# Side-chain swaps in a nanobody against a Rhodococcus protein

The target is a putative Xre family DNA-binding protein from Rhodococcus.

Target sequence: METAPTARDLAVELGKRIRIERVERGMAQLELVKRTGLADSTIRRIEKGTRDASASQLHTIAGVFGMPLSQLIARAEDSIERQRESQDQ

Starting nanobody, numbered sequentially along the chain: EVQLAESGGGLVEPGGSLRLSCAASGRTSGIKVMGWGRQAPGKQRELVATITRLGFTIYVDSVKGRFTISRDNAKNTVYLQMNSLKPEDTAVYYCNAVYKDRYGNSQLSWGQGTQVTVSS

Predicted starting complex, target first:
């Protein structure tokens, strides 16, 4: 029986989504570091899915992609829902 | 289109509590993310808290540990429990929702707002 997704699950998917959005724009991880002003280790941890990311940090990252944080979160959650549907079918 | 109606605002003393509610109506089946923002006089609207359909939450640092967002998906309603209120929390609080419209595009709606005033 599949368990309900956790905060850690969404943090992982947010990190994956951030990496996808960055790569689709042809942006190296260092470029995201430069544009956000966040530390290199912070960006690395966020893309790996750490729960340490602040709302401010995530908002800043979403802004680099030209979208509100709520839209970035929605895209990450869509990925979780599709994974769960695929596993059940 | 999604319409949002906030309630529960009011005047409260510092250290007090309030519970805000926001009911969504209209095309609610596409709602993905709901949350709260606030706007103090002369300032830009800022994020307060966000909750996803799956229950993940994000809070702005200034409210962590004091505010709790929750969601009743069956009622398409989101709540904000505000404890240990400070004068700095005085603002108009706006509910928001991210949803997919009938064409599949992501949209963001805001409510009309409810006033929260924290003063002695």
């Amino acid at each position: 029986m599949e368990t309900a997704p956790t905060a850690r699950d969404l943090a992982v998917e947010l990190g994956k989504r951030i990496r996808i959005e960055r790569v689709e724009r042809g942006m190296a991880q260092l470029e995201l570091v430069k544009r956000t002003g966040l530390a290199d280790s912070t960006i690395r941890r966020i893309e790996k899915g750490t729960r340490d990311a602040s709302a401010s940090q995530l908002h800043t990252i979403a802004g680099v992609f030209g979208m509100p944080l709520s839209q970035l979160i929605a895209r990450a959650e869509d990925s979780i829902e599709r994974q769960r549907e695929s596993q059940d079918q | 289109e999604v319409q949002l109606a906030e309630s529960g605002g009011g005047l409260v003393e510092p250290g007090g509590s309030l519970r805000l509610s926001c009911a969504a109506s209209g095309r609610t089946s596409g709602i993905k993310v709901m949350g709260w923002g606030r706007q103090a006089p002369g300032k830009q609207r800022e994020l307060v808290a966000t909750i996803t359909r799956l229950g993940f939450t994000i809070y702005v640092d200034s409210v962590k540990g004091r505010f709790t967002i929750s969601r009743d998906n069956a009622k398409n309603t989101v709540y904000l429990q505000m404890n240990s209120l400070k004068p700095e929390d005085t603002a108009v609080y706006y509910c928001n929702a991210v949803y997919k419209d009938r064409y599949g595009n992501s949209q963001l709606s805001w409510g009309q707002g409810t006033q929260v005033t924290v003063s002695s």

All structures and binding outcomes here are predictions from modeled interfaces, not measurements.

## 1. Position 33

After swapping V to T at position 33, in the binder's CDR1 loop, the modeled interface is plausibly as stable as before. Threonine is about valine's size but adds a hydroxyl. Neither design docks convincingly, so no contacts can be assigned, and the start remains the running best.

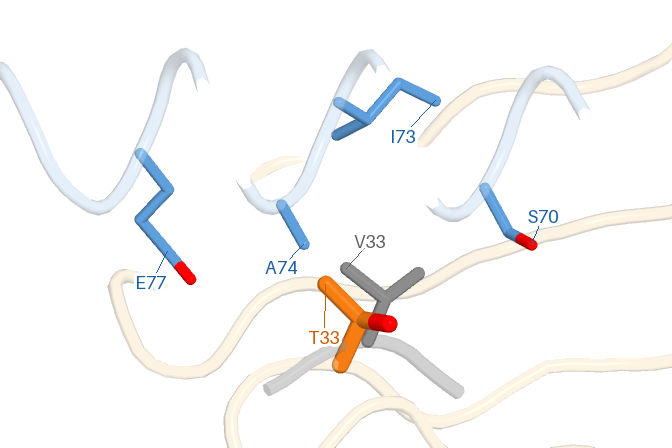
V to T at position 33, with the old side chain gray, the new one orange, and target S70, I73, A74 and E77 blue. Dashes in these pictures mark polar contacts in a single prediction; a bond that most other predictions lack is treated as absent in the text.

## 2. Position 56

After swapping F to S at position 56, in CDR2, the binder is predicted to bind more loosely. Losing a large hydrophobic ring may be the cost, but with both placements uncertain, that is only an inference. F56 stays.

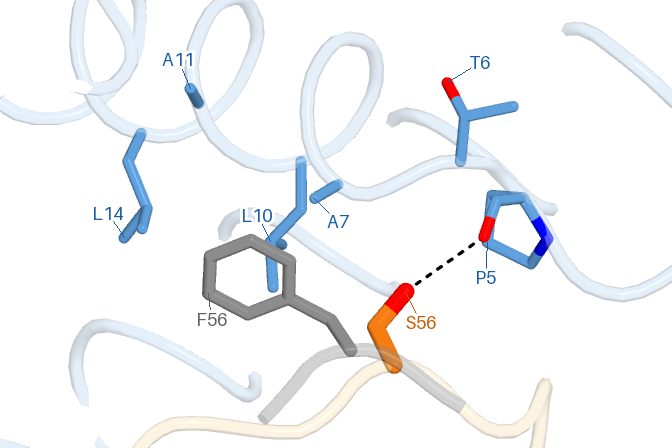
F to S at position 56, with target P5, A7, L10 and L14.

## 3. Position 54

As far as binding goes, L to K at position 54, in CDR2, is predicted to be detrimental. A nonpolar side chain becomes a charged one, though there is no reliable complex to show why that matters. The binder keeps L54.

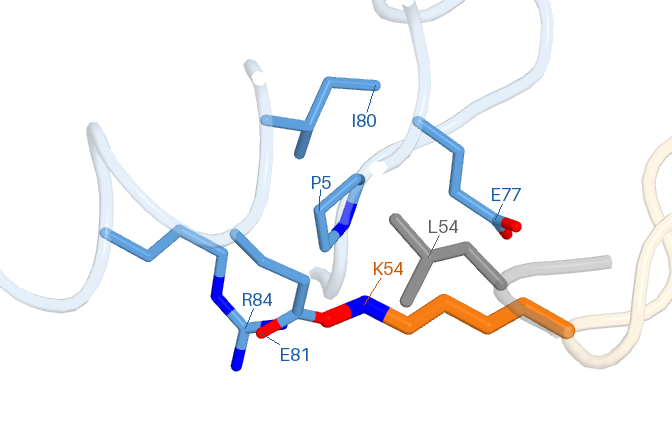
L to K at position 54, with target P5, E77 and E81.

## 4. Positions 54 and 56

With L to R at position 54 and F to M at position 56, the binder is expected to hold the target more loosely. This variant again puts positive charge at 54 and removes the ring at 56. Its placement is uncertain too, neither swap can be blamed alone, and both are dropped.

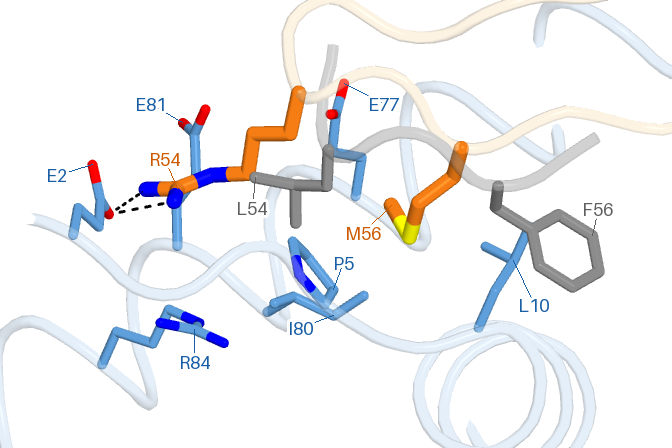
L to R at position 54 and F to M at position 56, with target P5, L10, E77 and E81.

## 5. Position 106

In this binder, S to Y at position 106, in CDR3, greatly boosts predicted binding. A well-defined complex now appears, with the tyrosine lying against Q71, A74 and R75 on a target helix and hydrogen bonding to target D78. The broad ring probably covers surface that serine is too small to reach. This variant becomes the running best.

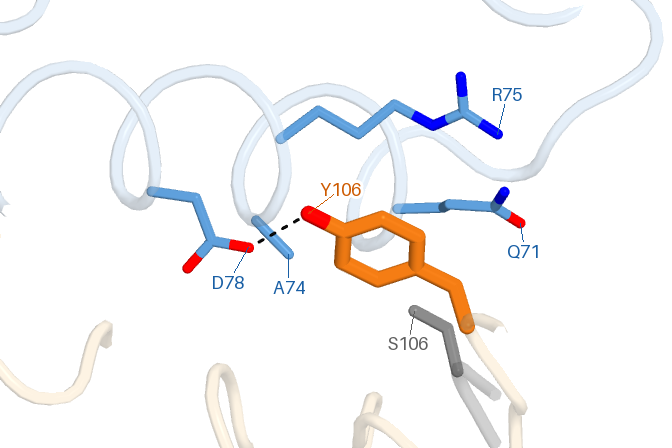
S to Y at position 106, with target Q71, A74, R75 and D78.

## 6. Position 98

Swapping V to L at position 98, in CDR3, is a predicted improvement. Both residues rest against target S70 and Q71, while binder K32 loses its contact with target A74. Leucine's extra carbon may fill the space better, but the contacts alone do not explain the gain. L98 is carried forward.

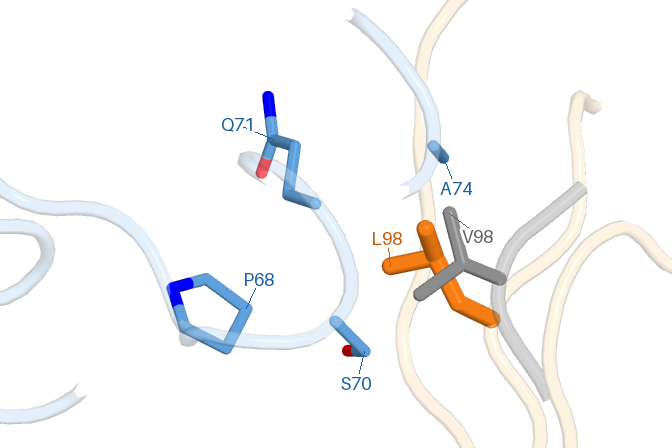
V to L at position 98, with target P68, S70, Q71 and A74.

## 7. Positions 50 and 54

After T to L at position 50 and L to F at position 54, both in CDR2, the modeled interface is plausibly more stable. Binder T50 only grazed target I73, whereas L50 sits against target L69 and S70. Binder F54 retains leucine's contacts with target P5 and E77 but gives up E81. Target A74 regains binder K32 and loses binder V33.

More buried hydrophobic surface could explain the gain, though neither swap can take sole credit. Both join the running best.

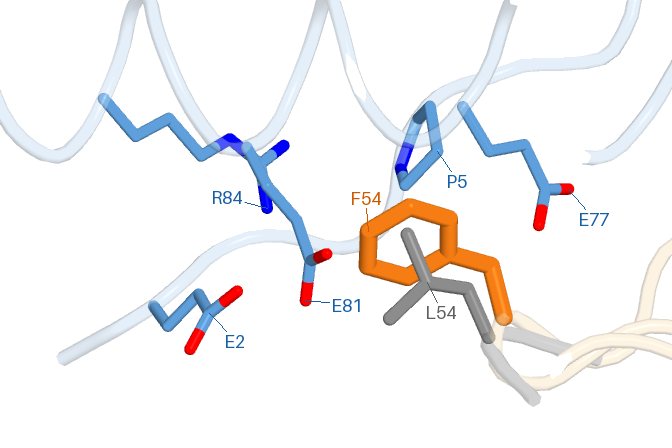
L to F at position 54, with target P5, E77 and E81.

## 8. Position 52

After swapping T to K at position 52, in CDR2, the binder is predicted to bind far more loosely. Threonine nestles against target E77 and hydrogen bonds to it. Lysine forms a salt bridge with E77 and also reaches target I73, but binder F54 loses both target P5 and E77. The long side chain seems to disrupt its neighbor's packing, a cost the new charge pair does not repay. T52 stays.

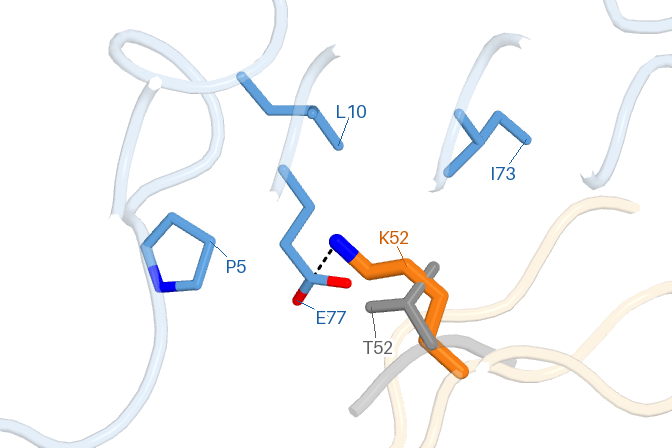
T to K at position 52, with target P5, L10, I73 and E77.

## 9. Position 98

As far as binding goes, L to I at position 98 is predicted to be neutral. Isoleucine keeps the contacts with target S70 and Q71. Binder K32 and V33 gain packing on target D78 and A74, respectively, but binder L108 leaves target P68, and binder K100 approaches the like charge of target R82. These shifts may cancel out. The running best keeps L98.

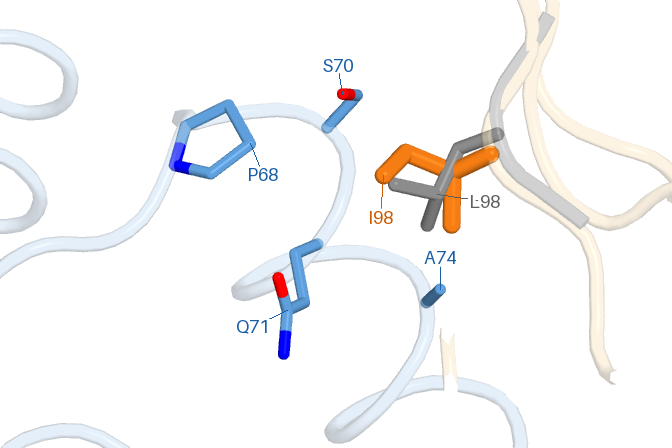
L to I at position 98, with target P68, S70, Q71 and A74.

## 10. Position 100

With K to R at position 100, in CDR3, the binder is expected to hold the target much as the running best does. Both side chains form a salt bridge with target D78, so either positive group appears to serve. K100 is retained.

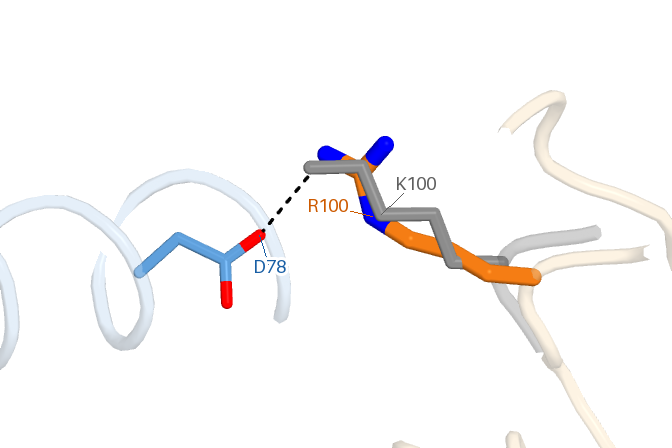
K to R at position 100, with target D78.

## 11. Position 32

In this binder, K to N at position 32, in CDR1, leaves predicted binding about the same. Asparagine still touches target A74 but loses lysine's salt bridge with target D78. That bridge may be dispensable because binder K100 also pairs with D78. The swap is not adopted.

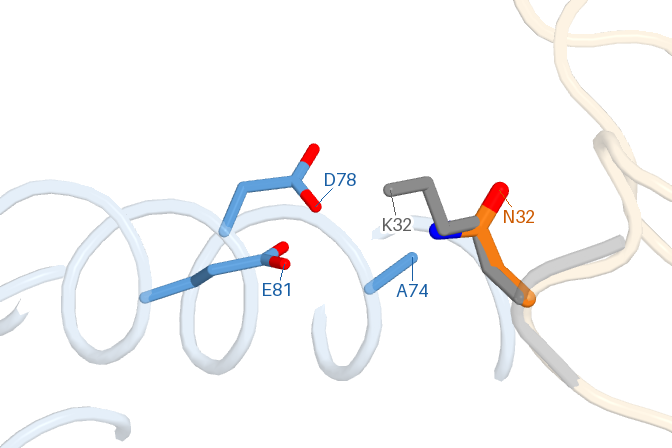
K to N at position 32, with target A74, D78 and E81.

## 12. Positions 50 and 108

Pairing L to F at position 50 with L to Y at position 108, in CDR3, is a predicted setback. Binder F50 adds target I73 to its contacts with L69 and S70. Binder Y108 stays on target P68 and gains a hydrogen bond to target S70. However, binder Y106 loses target A74. The bulkier rings may push the surfaces out of fit, though their separate effects are unknown. Both leucines stay.

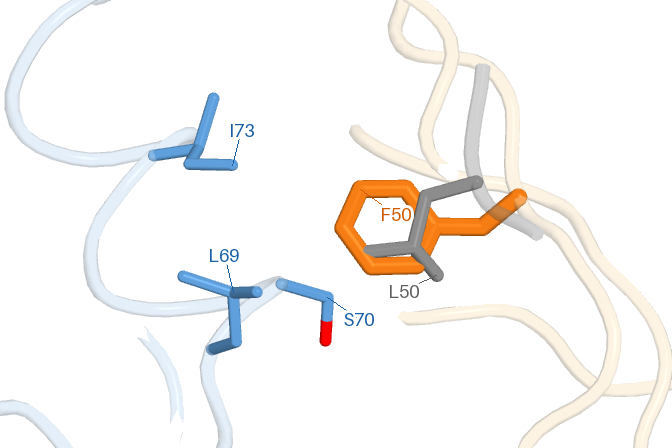
L to F at position 50, with target L69, S70 and I73.

## 13. Position 106

After Y to F at position 106, the modeled interface is plausibly as stable as before. Phenylalanine covers the same target Q71, A74 and R75 but cannot hydrogen bond to target D78. This suggests that the ring supplies most of tyrosine's benefit and the hydroxyl little. Y106 remains in the running best.

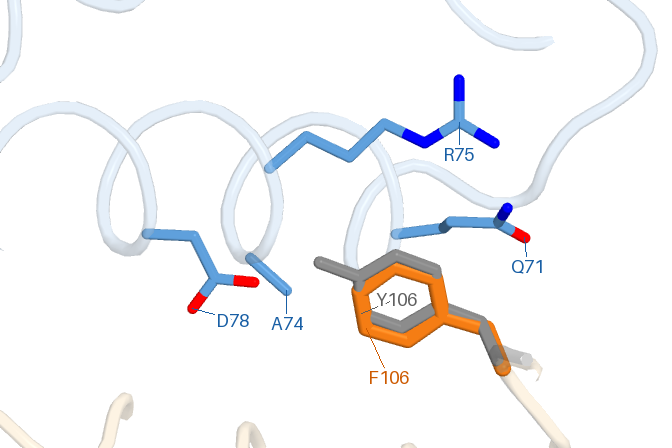
Y to F at position 106, with target Q71, A74, R75 and D78.

## 14. Positions 32 and 106

After K to Y at position 32 and Y to D at position 106, the binder is expected to bind far more loosely. Binder Y32 still touches target A74, but binder D106 trades all the ring's contacts for a hydrogen bond to target Q71. The salt bridges from binder positions 32 and 100 to target D78 both disappear. Lost packing and a negative charge near D78 could both contribute, though the swaps cannot be separated. Neither is kept.

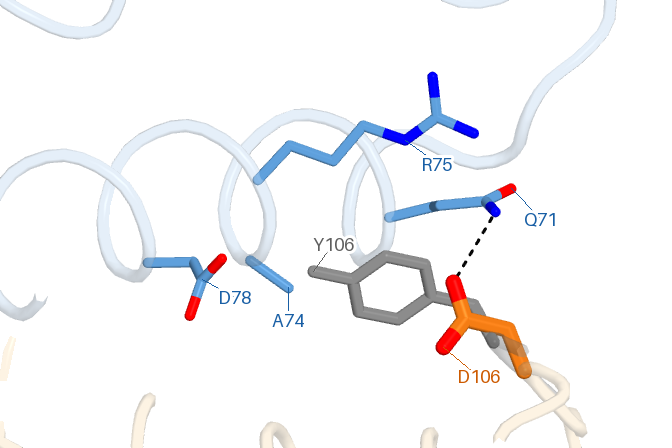
Y to D at position 106, with target Q71, A74, R75 and D78.

## 15. Positions 32 and 106

As far as binding goes, K to S at position 32 together with Y to S at position 106 is predicted to be detrimental. Binder S32 only brushes target A74, binder S106 hardly reaches target Q71, and neither bonds to target D78. Binder V33 regains target A74, apparently too little compensation. The missing ring is a reasonable suspect given variant 5, but S32 may share the blame. Both swaps are dropped.

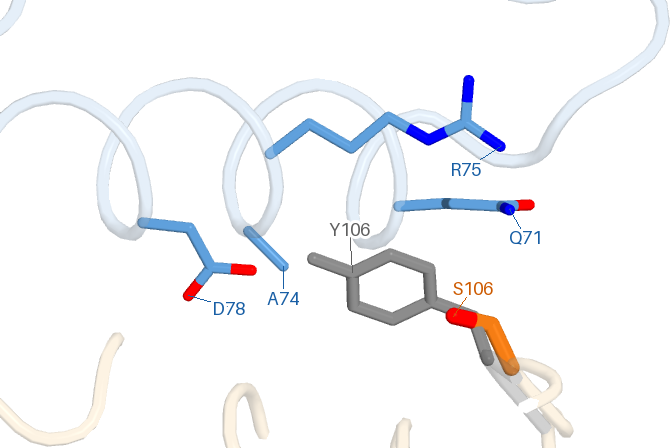
Y to S at position 106, with target Q71, A74, R75 and D78.

## 16. Position 53

With R to N at position 53, in CDR2, the binder is expected to hold the target about as tightly as the running best. Arginine's salt bridge with target E81 gives way to a faint contact with target E77. The bridge seems to add little, perhaps because water competes for these charges. R53 stays.

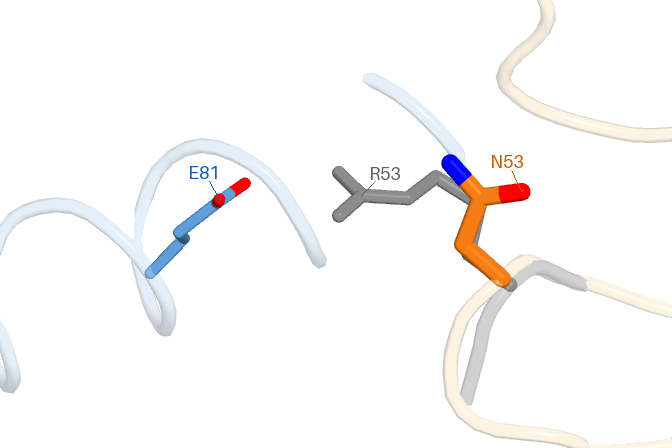
R to N at position 53, with target E81.

## What the predictions favor

The best design is variant 7, which carries L50, F54, L98 and Y106. It has a confidently modeled interface and far better predicted binding than the start.

Final sequence: EVQLAESGGGLVEPGGSLRLSCAASGRTSGIKVMGWGRQAPGKQRELVALITRFGFTIYVDSVKGRFTISRDNAKNTVYLQMNSLKPEDTAVYYCNALYKDRYGNYQLSWGQGTQVTVSS

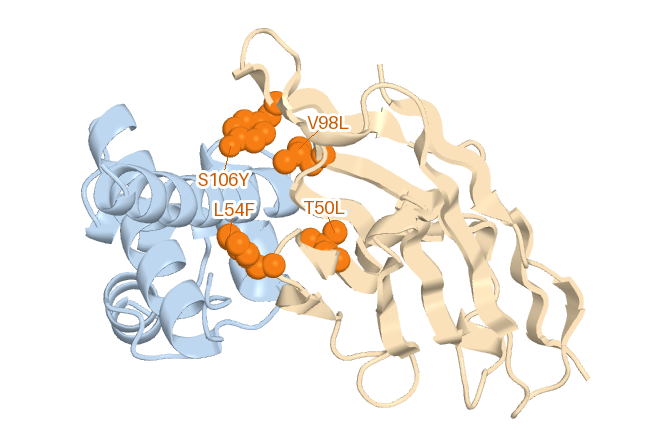
The final complex, with the target pale blue, the binder pale orange, and side chains that differ from the start as orange spheres.

The predictions favor close packing along the target helix that includes L69 through E81. The clearest preference is for an aromatic ring, Y or F, at binder position 106, over target Q71, A74 and R75. At binder position 98, L or I suits target S70 and Q71. Binder L50 and F54, favored as a pair, cover target L69 and S70, and P5 and E77, respectively. Between them, a compact residue like binder T52 fits against target E77.

Binder F56 also appears worth keeping and rests on target L10. Completing the hydrophobic surface, binder V33 meets target S70, binder I58 meets target A55 and I73, and binder L108 meets target P68.

Charge pairs look more negotiable. K or R serves at binder position 100 opposite target D78, and the salt bridges from binder K32 and R53 can each be given up at little predicted cost.

The predictions argue against lysine at binder positions 52 and 54 and serine at 56. With less certainty, because the swaps came in pairs, they also disfavor aspartate at 106 and rings at both 50 and 108. An added salt bridge or hydrogen bond is unlikely to help if it costs existing packing.